Client: A tryptophan sits on a strand of my target, a cupin domain-containing protein from an unclassified Pseudoxanthomonas. I have a 72-residue minibinder modelled against that face.

The target: MHRNVFLAAGALAIAVSVSSSAQDLVKTAGSGAKVILENDQVRVIELTVAPGKSTGTHTHGDHIIYFLTPGEALLTGPGKKPERRNIPQGHIEWASPVTHDTVNAGSAETRTLIIELKKPES

The starting binder: SDFFDDDDVDLDELSRDDFVEFFRSFLGDRISDANVDRFVSRASGSRRRALVRAFADNYDDLREVFERALRR

A model of the two together, with the target as the first chain:
Amino acid sequence: MHRNVFLAAGALAIAVSVSSSAQDLVKTAGSGAKVILENDQVRVIELTVAPGKSTGTHTHGDHIIYFLTPGEALLTGPGKKPERRNIPQGHIEWASPVTHDTVNAGSAETRTLIIELKKPES
Amino acid sequence: SDFFDDDDVDLDELSRDDFVEFFRSFLGDRISDANVDRFVSRASGSRRRALVRAFADNYDDLREVFERALRR
């Protein structure tokens, strides 16, 4: 039996125990969020969002975003007004822990790499 | 070759210039110098440590991820 989602087949269901599955990007963005790599240090997601579509409200810890395409995004945090950002292709940034919805407000599909950093075990 | 292969390098002692060199070796001209400088300047404390460990321990895998994504 092949599992195409994660390298560690036995731990796939337990990884969802990060809880708040309604707030996990992989759940909220559905097929638009593909996990490319995951271990005890990182989870890498390639996120694809069609024009006008939303990721759904989700939560990240510390993460890095690299923009494979340019994008126009509308970001909405809980109880906050939407904020519009225009991001060029090739932009990389640190993003602090956040809960937000993102909408692709542009006319083209966006692709980003999201690298979620897990804290080292001591 | 491997930027993080120096056995005598303390991972917590990596300089800003080392991080800039790291990201430019992956991305080349696909990232602006100003963006790299701003990104690296935010890596301090435990965040810097987590970044260094993640990228040092996952260098080949992360390189492949970027290379595949940049091809299409």
């Amino acid at each position: 039996m092949h599992r195409n989602v994660f390298l560690a087949a036995g731990a796939l269901a337990i990884a969802v125990s990060v809880s708040s599955s309604a707030q996990d990007l992989v759940k909220t963005a559905g097929s638009g969020a593909k996990v490319i790599l995951e271990n005890d240090q990182v989870r890498v997601i390639e996120l694809t969002v069609a024009p006008g579509k939303s990721t759904g409200t989700h939560t990240h810890g510390d993460h890095i975003i690299y923009f494979l395409t340019p994008g126009e995004a509308l970001l909405t945090g809980p109880g906050k007004k939407p904020e519009r950002r225009n991001i060029p292709q090739g932009h990389i940034e640190w993003a602090s822990p956040v809960t937000h919805d993102t909408v692709n407000a542009g006319s083209a599909e966006t692709r980003t790499l999201i690298i979620e950093l897990k804290k080292p075990e001591s | 070759s491997d930027f993080f292969d120096d056995d005598d390098v303390d991972l917590d002692e990596l300089s800003r210039d080392d991080f800039v060199e790291f990201f430019r070796s992956f991305l080349g001209d696909r990232i602006s110098d100003a963006n790299v400088d701003r990104f690296v300047s935010r890596a301090s404390g435990s965040r810097r440590r987590a970044l260094v460990r993640a990228f040092a321990d996952n260098y080949d895998d992360l390189r492949e991820v970027f290379e595949r994504a940049l091809r299409r």

Consultant: Every structure and binding verdict here comes from computation rather than experiment. The tryptophan is the target's W94, touched by the binder's F39, R42, R47 and L51. The binder's F55 and F66 rest on a hydrophobic stretch including target I64, Y66, L113 and I115, while its D57 and N58 hydrogen-bond to target Q41.

Client: How would you describe the predicted impact of F39→Y/A43→S on binding?

Consultant: Negative, most likely. In the binder's second helix, F39 lies against target I64, I92, E93 and W94. Tyrosine hydrogen-bonds to target D62 and touches W94 and A95, but leaves both isoleucines. Loop residue 43 loses its faint touch on W94. Lost hydrophobic contact may be the cost, though either substitution could contribute. We keep the starting design.

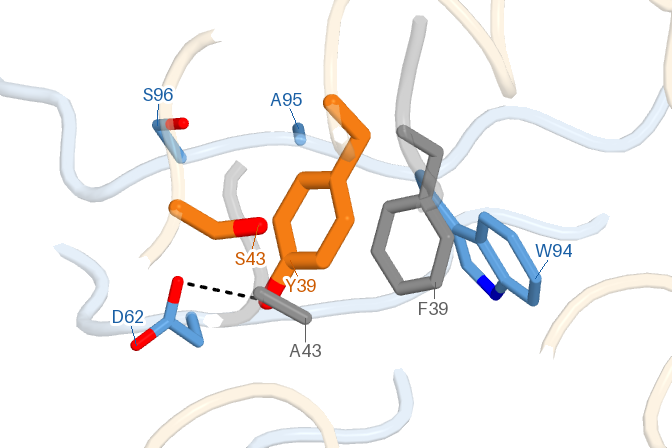
F39→Y/A43→S near target D62, W94, A95 and S96, with the old binder overlaid on the new pose, old side chains gray, new ones orange and target residues blue. Only one of the repeated predictions is pictured each time, with dashes for its possible hydrogen bonds; the text counts only contacts that most of the models share.

Client: After A43→L/L51→V, is the binder expected to attach better?

Consultant: Yes, it is predicted to attach better. Leucine reaches from the binder's loop to rest on target W94, which alanine only grazes. In the third helix, V51 keeps the W94 contact and adds target I64. A snugger hydrophobic fit around the tryptophan is plausible, but the credit belongs to the pair. This becomes the best design so far.

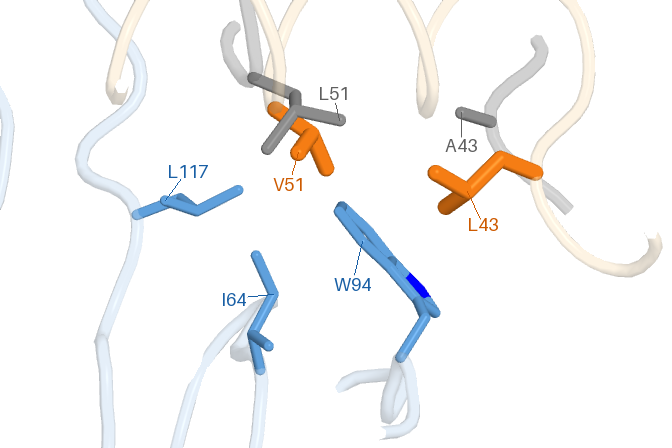
A43→L/L51→V beside target I64, W94 and L117.

Client: If we swap in R72→I, does the modelled hold change?

Consultant: Not really; the prediction is as before. The binder's terminal arginine touches target R111, placing two positive charges together. Isoleucine makes no lasting contact, so removing the repulsion may just offset losing the touch. R72 stays.

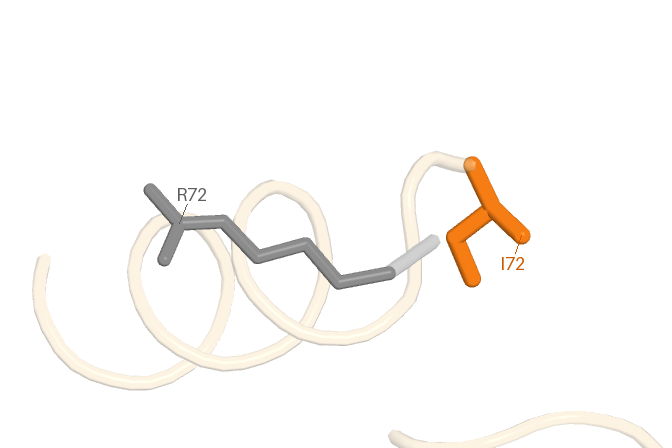
R72→I, with the old binder overlaid on the new pose and no target residue close enough to draw.

Client: Would R47→Y/A69→Y bind less or more avidly than the best design so far?

Consultant: Far less avidly, by prediction. In the third helix, Y47 keeps arginine's contact with target W94 and adds D62 and a hydrogen bond to K119. In the fourth, A69 nestles against target L68 and L113, its backbone bonding to R111. Y69 reaches target I36 and E46 as well, but loses that backbone bond, and binder V65 leaves L113. I suspect crowding where alanine fits closely, though neither tyrosine is tested alone. Both are dropped.

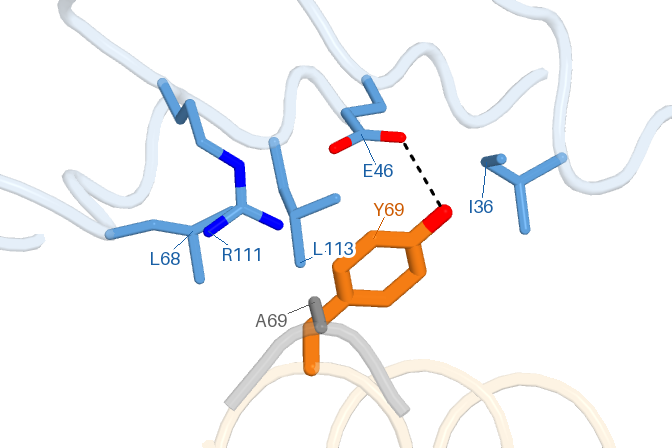
A69→Y among target I36, E46, L68, R111 and L113.

Client: What effect is expected from L43→Y/A50→D?

Consultant: A negative one, most likely. Tyrosine touches target W94 as leucine does. In the third helix, A50 brushes target L117, whereas aspartate has no stable partner. A charge near that leucine may be unwelcome, or tyrosine may fit less well; the contacts don't settle it. Neither is kept.

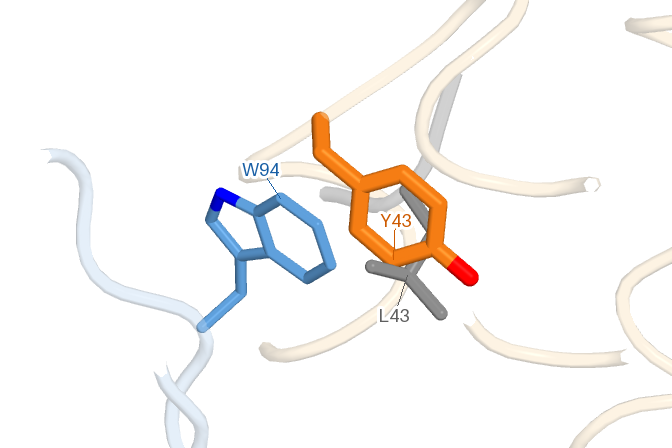
L43→Y next to target W94.

Client: Does the model have the binder attaching better after V51→K?

Consultant: No, it is predicted to attach less well. Valine sits against target I64 and W94. Lysine touches D62, W94 and L117 but gives up I64, while binder R47 leaves W94 for a salt bridge with target D62 and binder F55 loses I115. A long, charged side chain seems to unsettle this hydrophobic patch, so V51 stays.

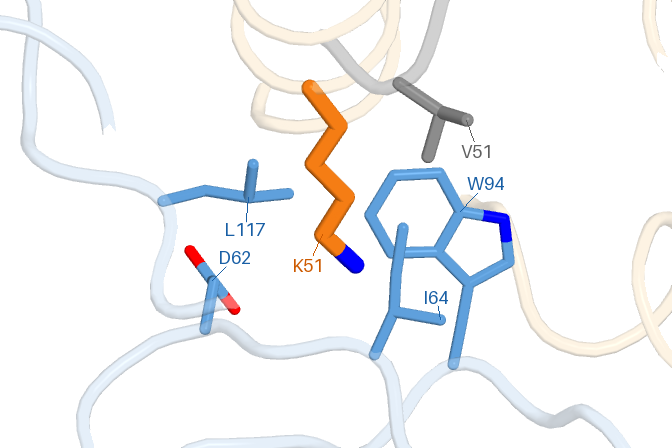
V51→K among target D62, I64, W94 and L117.

Client: With D57→P, is the computed hold any different?

Consultant: Yes, it is predicted to hold on better. Position 57 lies in the loop between the binder's third and fourth helices. Proline keeps aspartate's contact with target Q41 but loses the hydrogen bond. Elsewhere, binder F23 regains target I92 and V51 slips off I64. These contacts hardly explain the gain; perhaps proline's restricted backbone steadies the turn. This is now the best design so far.

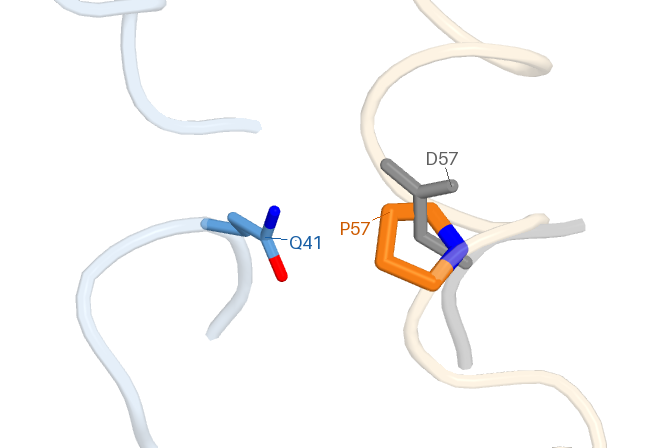
D57→P beside target Q41.

Client: Is the R42→Q mutant predicted to bind less or more avidly?

Consultant: About equally avidly, in the model. In the current design, R42 on the second helix has no persistent target contact. Glutamine touches target E93 and hydrogen-bonds to the W94 backbone. An exposed hydrogen bond competes with water, which may be why it earns so little. We keep R42.

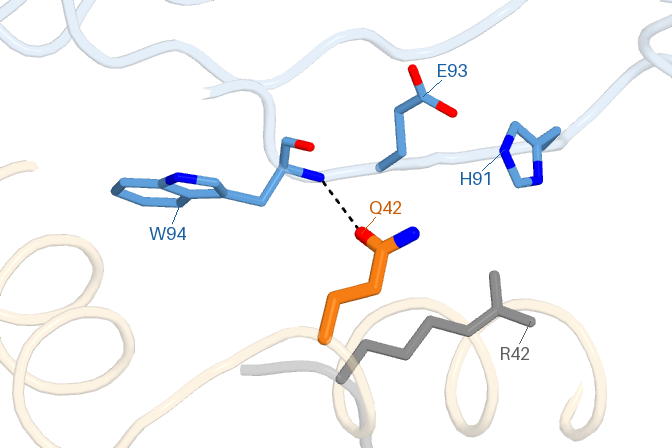
R42→Q near target H91, E93 and W94.

Client: How would you describe the impact of I31→Y/F66→M?

Consultant: Negative, the prediction says. The binder's loop residue I31 touches target Y66 and I92, and tyrosine holds neither. In the fourth helix, binder F66 spans target Y66, L113 and I115, while methionine misses I115. Both thin out the hydrophobic contact, so either could be responsible, and neither goes forward.

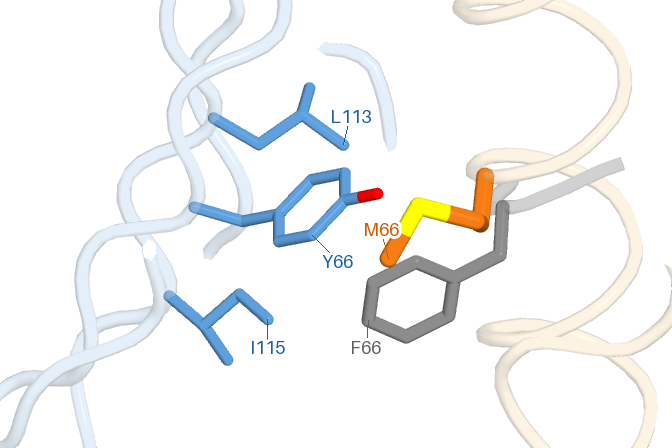
F66→M against target Y66, L113 and I115.

Client: Should the binder attach better after V65→I?

Consultant: No, it is computed to attach about as before. On the fourth helix, valine already meets target I36 and L113. Isoleucine's extra carbon also reaches L37, while binder I31 loses target Y66. The site appears to accept either branched side chain, and V65 remains.

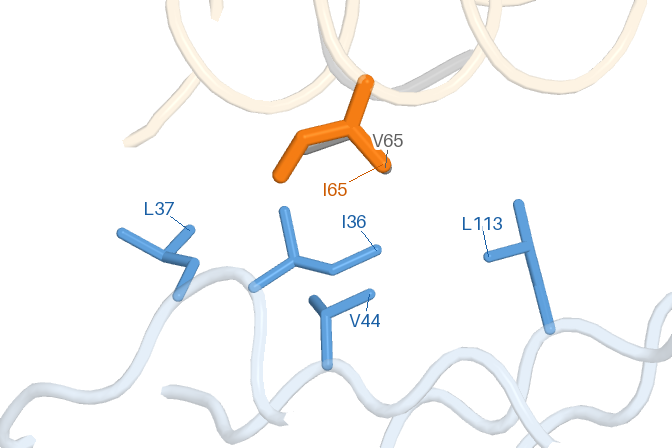
V65→I among target I36, L37, V44 and L113.

Client: If we swap in N35→S/L62→M, does the hold differ?

Consultant: Not really; the predicted hold is much the same. In the second helix, N35 hydrogen-bonds to the backbone of target G90, whereas the shorter serine only skims G90 and I92. In the fourth, methionine extends leucine's contact with target L37 to V44 and I115. A loss and a gain may cancel, or both may be minor. We keep neither.

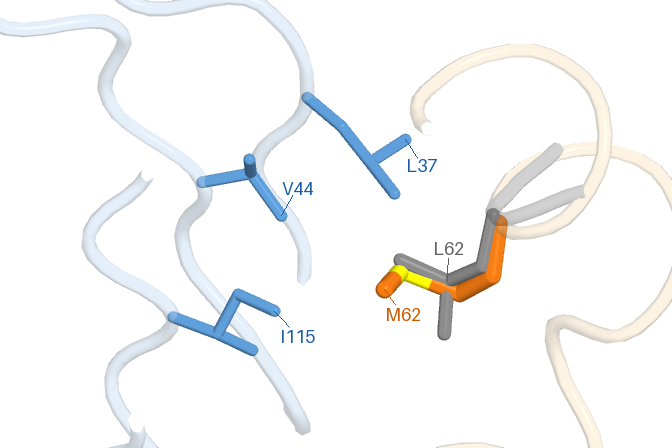
L62→M beside target L37, V44 and I115.

Client: Does R47→K bind less or more avidly?

Consultant: Equally avidly, as modelled. The binder's arginine lies along target W94 and hydrogen-bonds to S96. Lysine keeps only the tryptophan contact, which suggests that the hydrogen bond is dispensable. R47 stays.

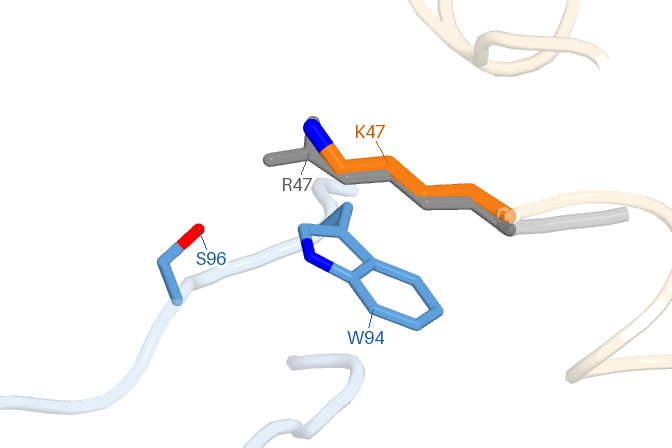
R47→K near target W94 and S96.

Client: What is the predicted effect of L70→M?

Consultant: Negligible, most likely. Near the end of the binder's fourth helix, both side chains lean on target Y66. They are similar in size and both hydrophobic, so they probably do the same job. L70 is retained.

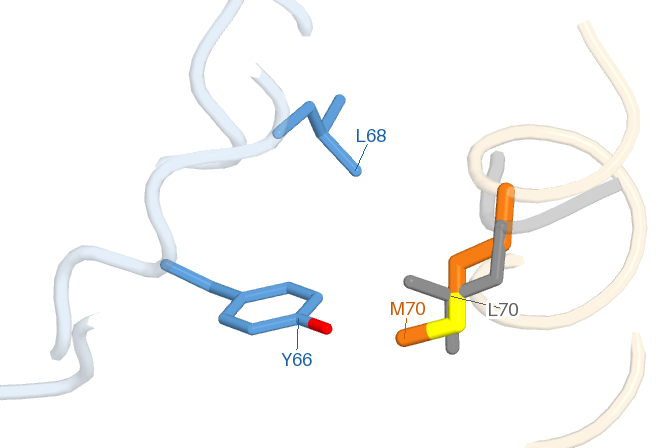
L70→M beside target Y66 and L68.

Client: And after R30→G/V36→L, does the binder attach better?

Consultant: Yes, better attachment is predicted. R30, in the loop after the binder's first helix, has no lasting target contact at this stage. Glycine forms a backbone hydrogen bond to target Y66, as R30 does in the starting design, and binder L27 replaces I31 against that tyrosine. Position 36 in the second helix stays clear of the target as valine or leucine. Glycine may let the loop settle and leucine may stabilize the helix, but their shares can't be separated. This becomes the best design so far.

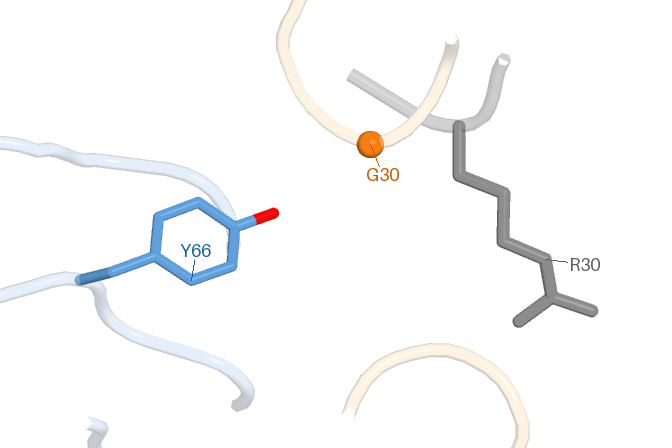
R30→G beside target Y66.

Client: Does combining R42→Q/R47→K change the hold?

Consultant: Not really; the model leaves it as before. Binder Q42 again gains target E93 and a bond to the W94 backbone, while K47 keeps W94 and loses S96. Each makes little predicted difference alone, and the same goes for the pair. Both arginines stay.

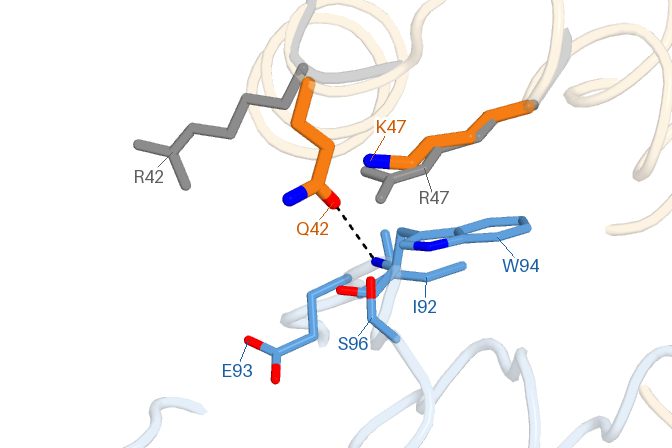
R42→Q/R47→K near target I92, E93, W94 and S96.

Client: Would the F55→Y mutant bind less or more avidly?

Consultant: Far less avidly, according to the prediction. In the third helix, both rings contact target I64 and I115, but with tyrosine, binder F66 loses I115. The only chemical difference is a hydroxyl, which finds no hydrogen-bond partner on the target. Burying it among hydrophobic side chains is the likely penalty. F55 stays.

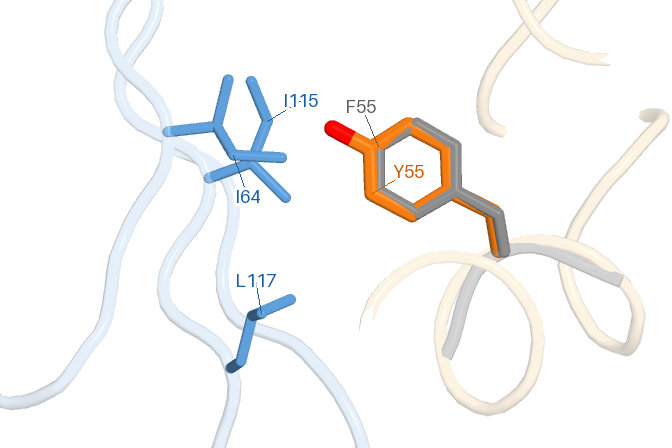
F55→Y among target I64, I115 and L117.

Client: Which design comes out best overall?

Consultant: The one carrying R30→G/V36→L/A43→L/L51→V/D57→P. It is predicted to bind far better than the start, with a confidently modelled interface.

Its sequence: SDFFDDDDVDLDELSRDDFVEFFRSFLGDGISDANLDRFVSRLSGSRRRAVVRAFAPNYDDLREVFERALRR

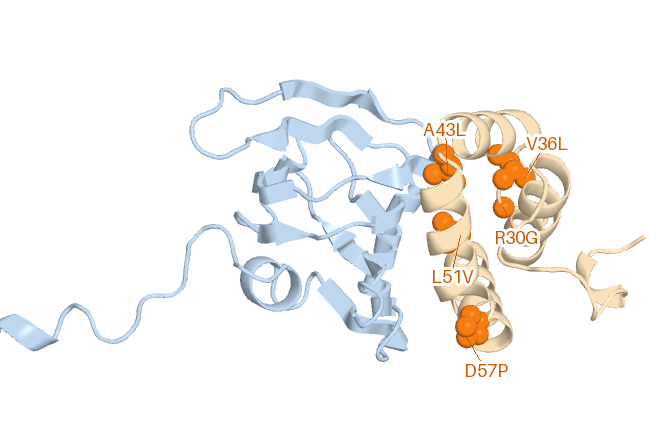
The final complex, with the target pale blue, the binder pale orange and side chains that differ from the start as orange spheres.

Client: So what does this target want from a binder?

Consultant: The predictions favor hydrophobic side chains fitted closely to its strands. The clearest case is phenylalanine at binder position 55, against target I64 and I115. Around target W94, they favor binder F39, L43 and V51, with arginine or lysine at 47. Binder F66 covers target Y66, L113 and I115, supported by valine or isoleucine at 65, a small A69, and leucine or methionine at 70. Binder I31 holds target I92. The preferences at 31, 39, 43, 66 and 69 are less certain, since they come from paired substitutions.

In the binder's loops, the predictions favor proline at 57, beside N58 and its hydrogen bonds to target N39 and Q41. They also favor glycine at 30, its backbone bonded to target Y66, in combination with L36.

They argue against a hydroxyl on the ring at 55 or a lysine at 51 and, more tentatively, against tyrosine at 31, 39 or 69. Changing polar contacts at binder positions 42 and 72 brings no predicted gain, so judge a substitution by how its chemistry suits the site, rather than by how much it touches.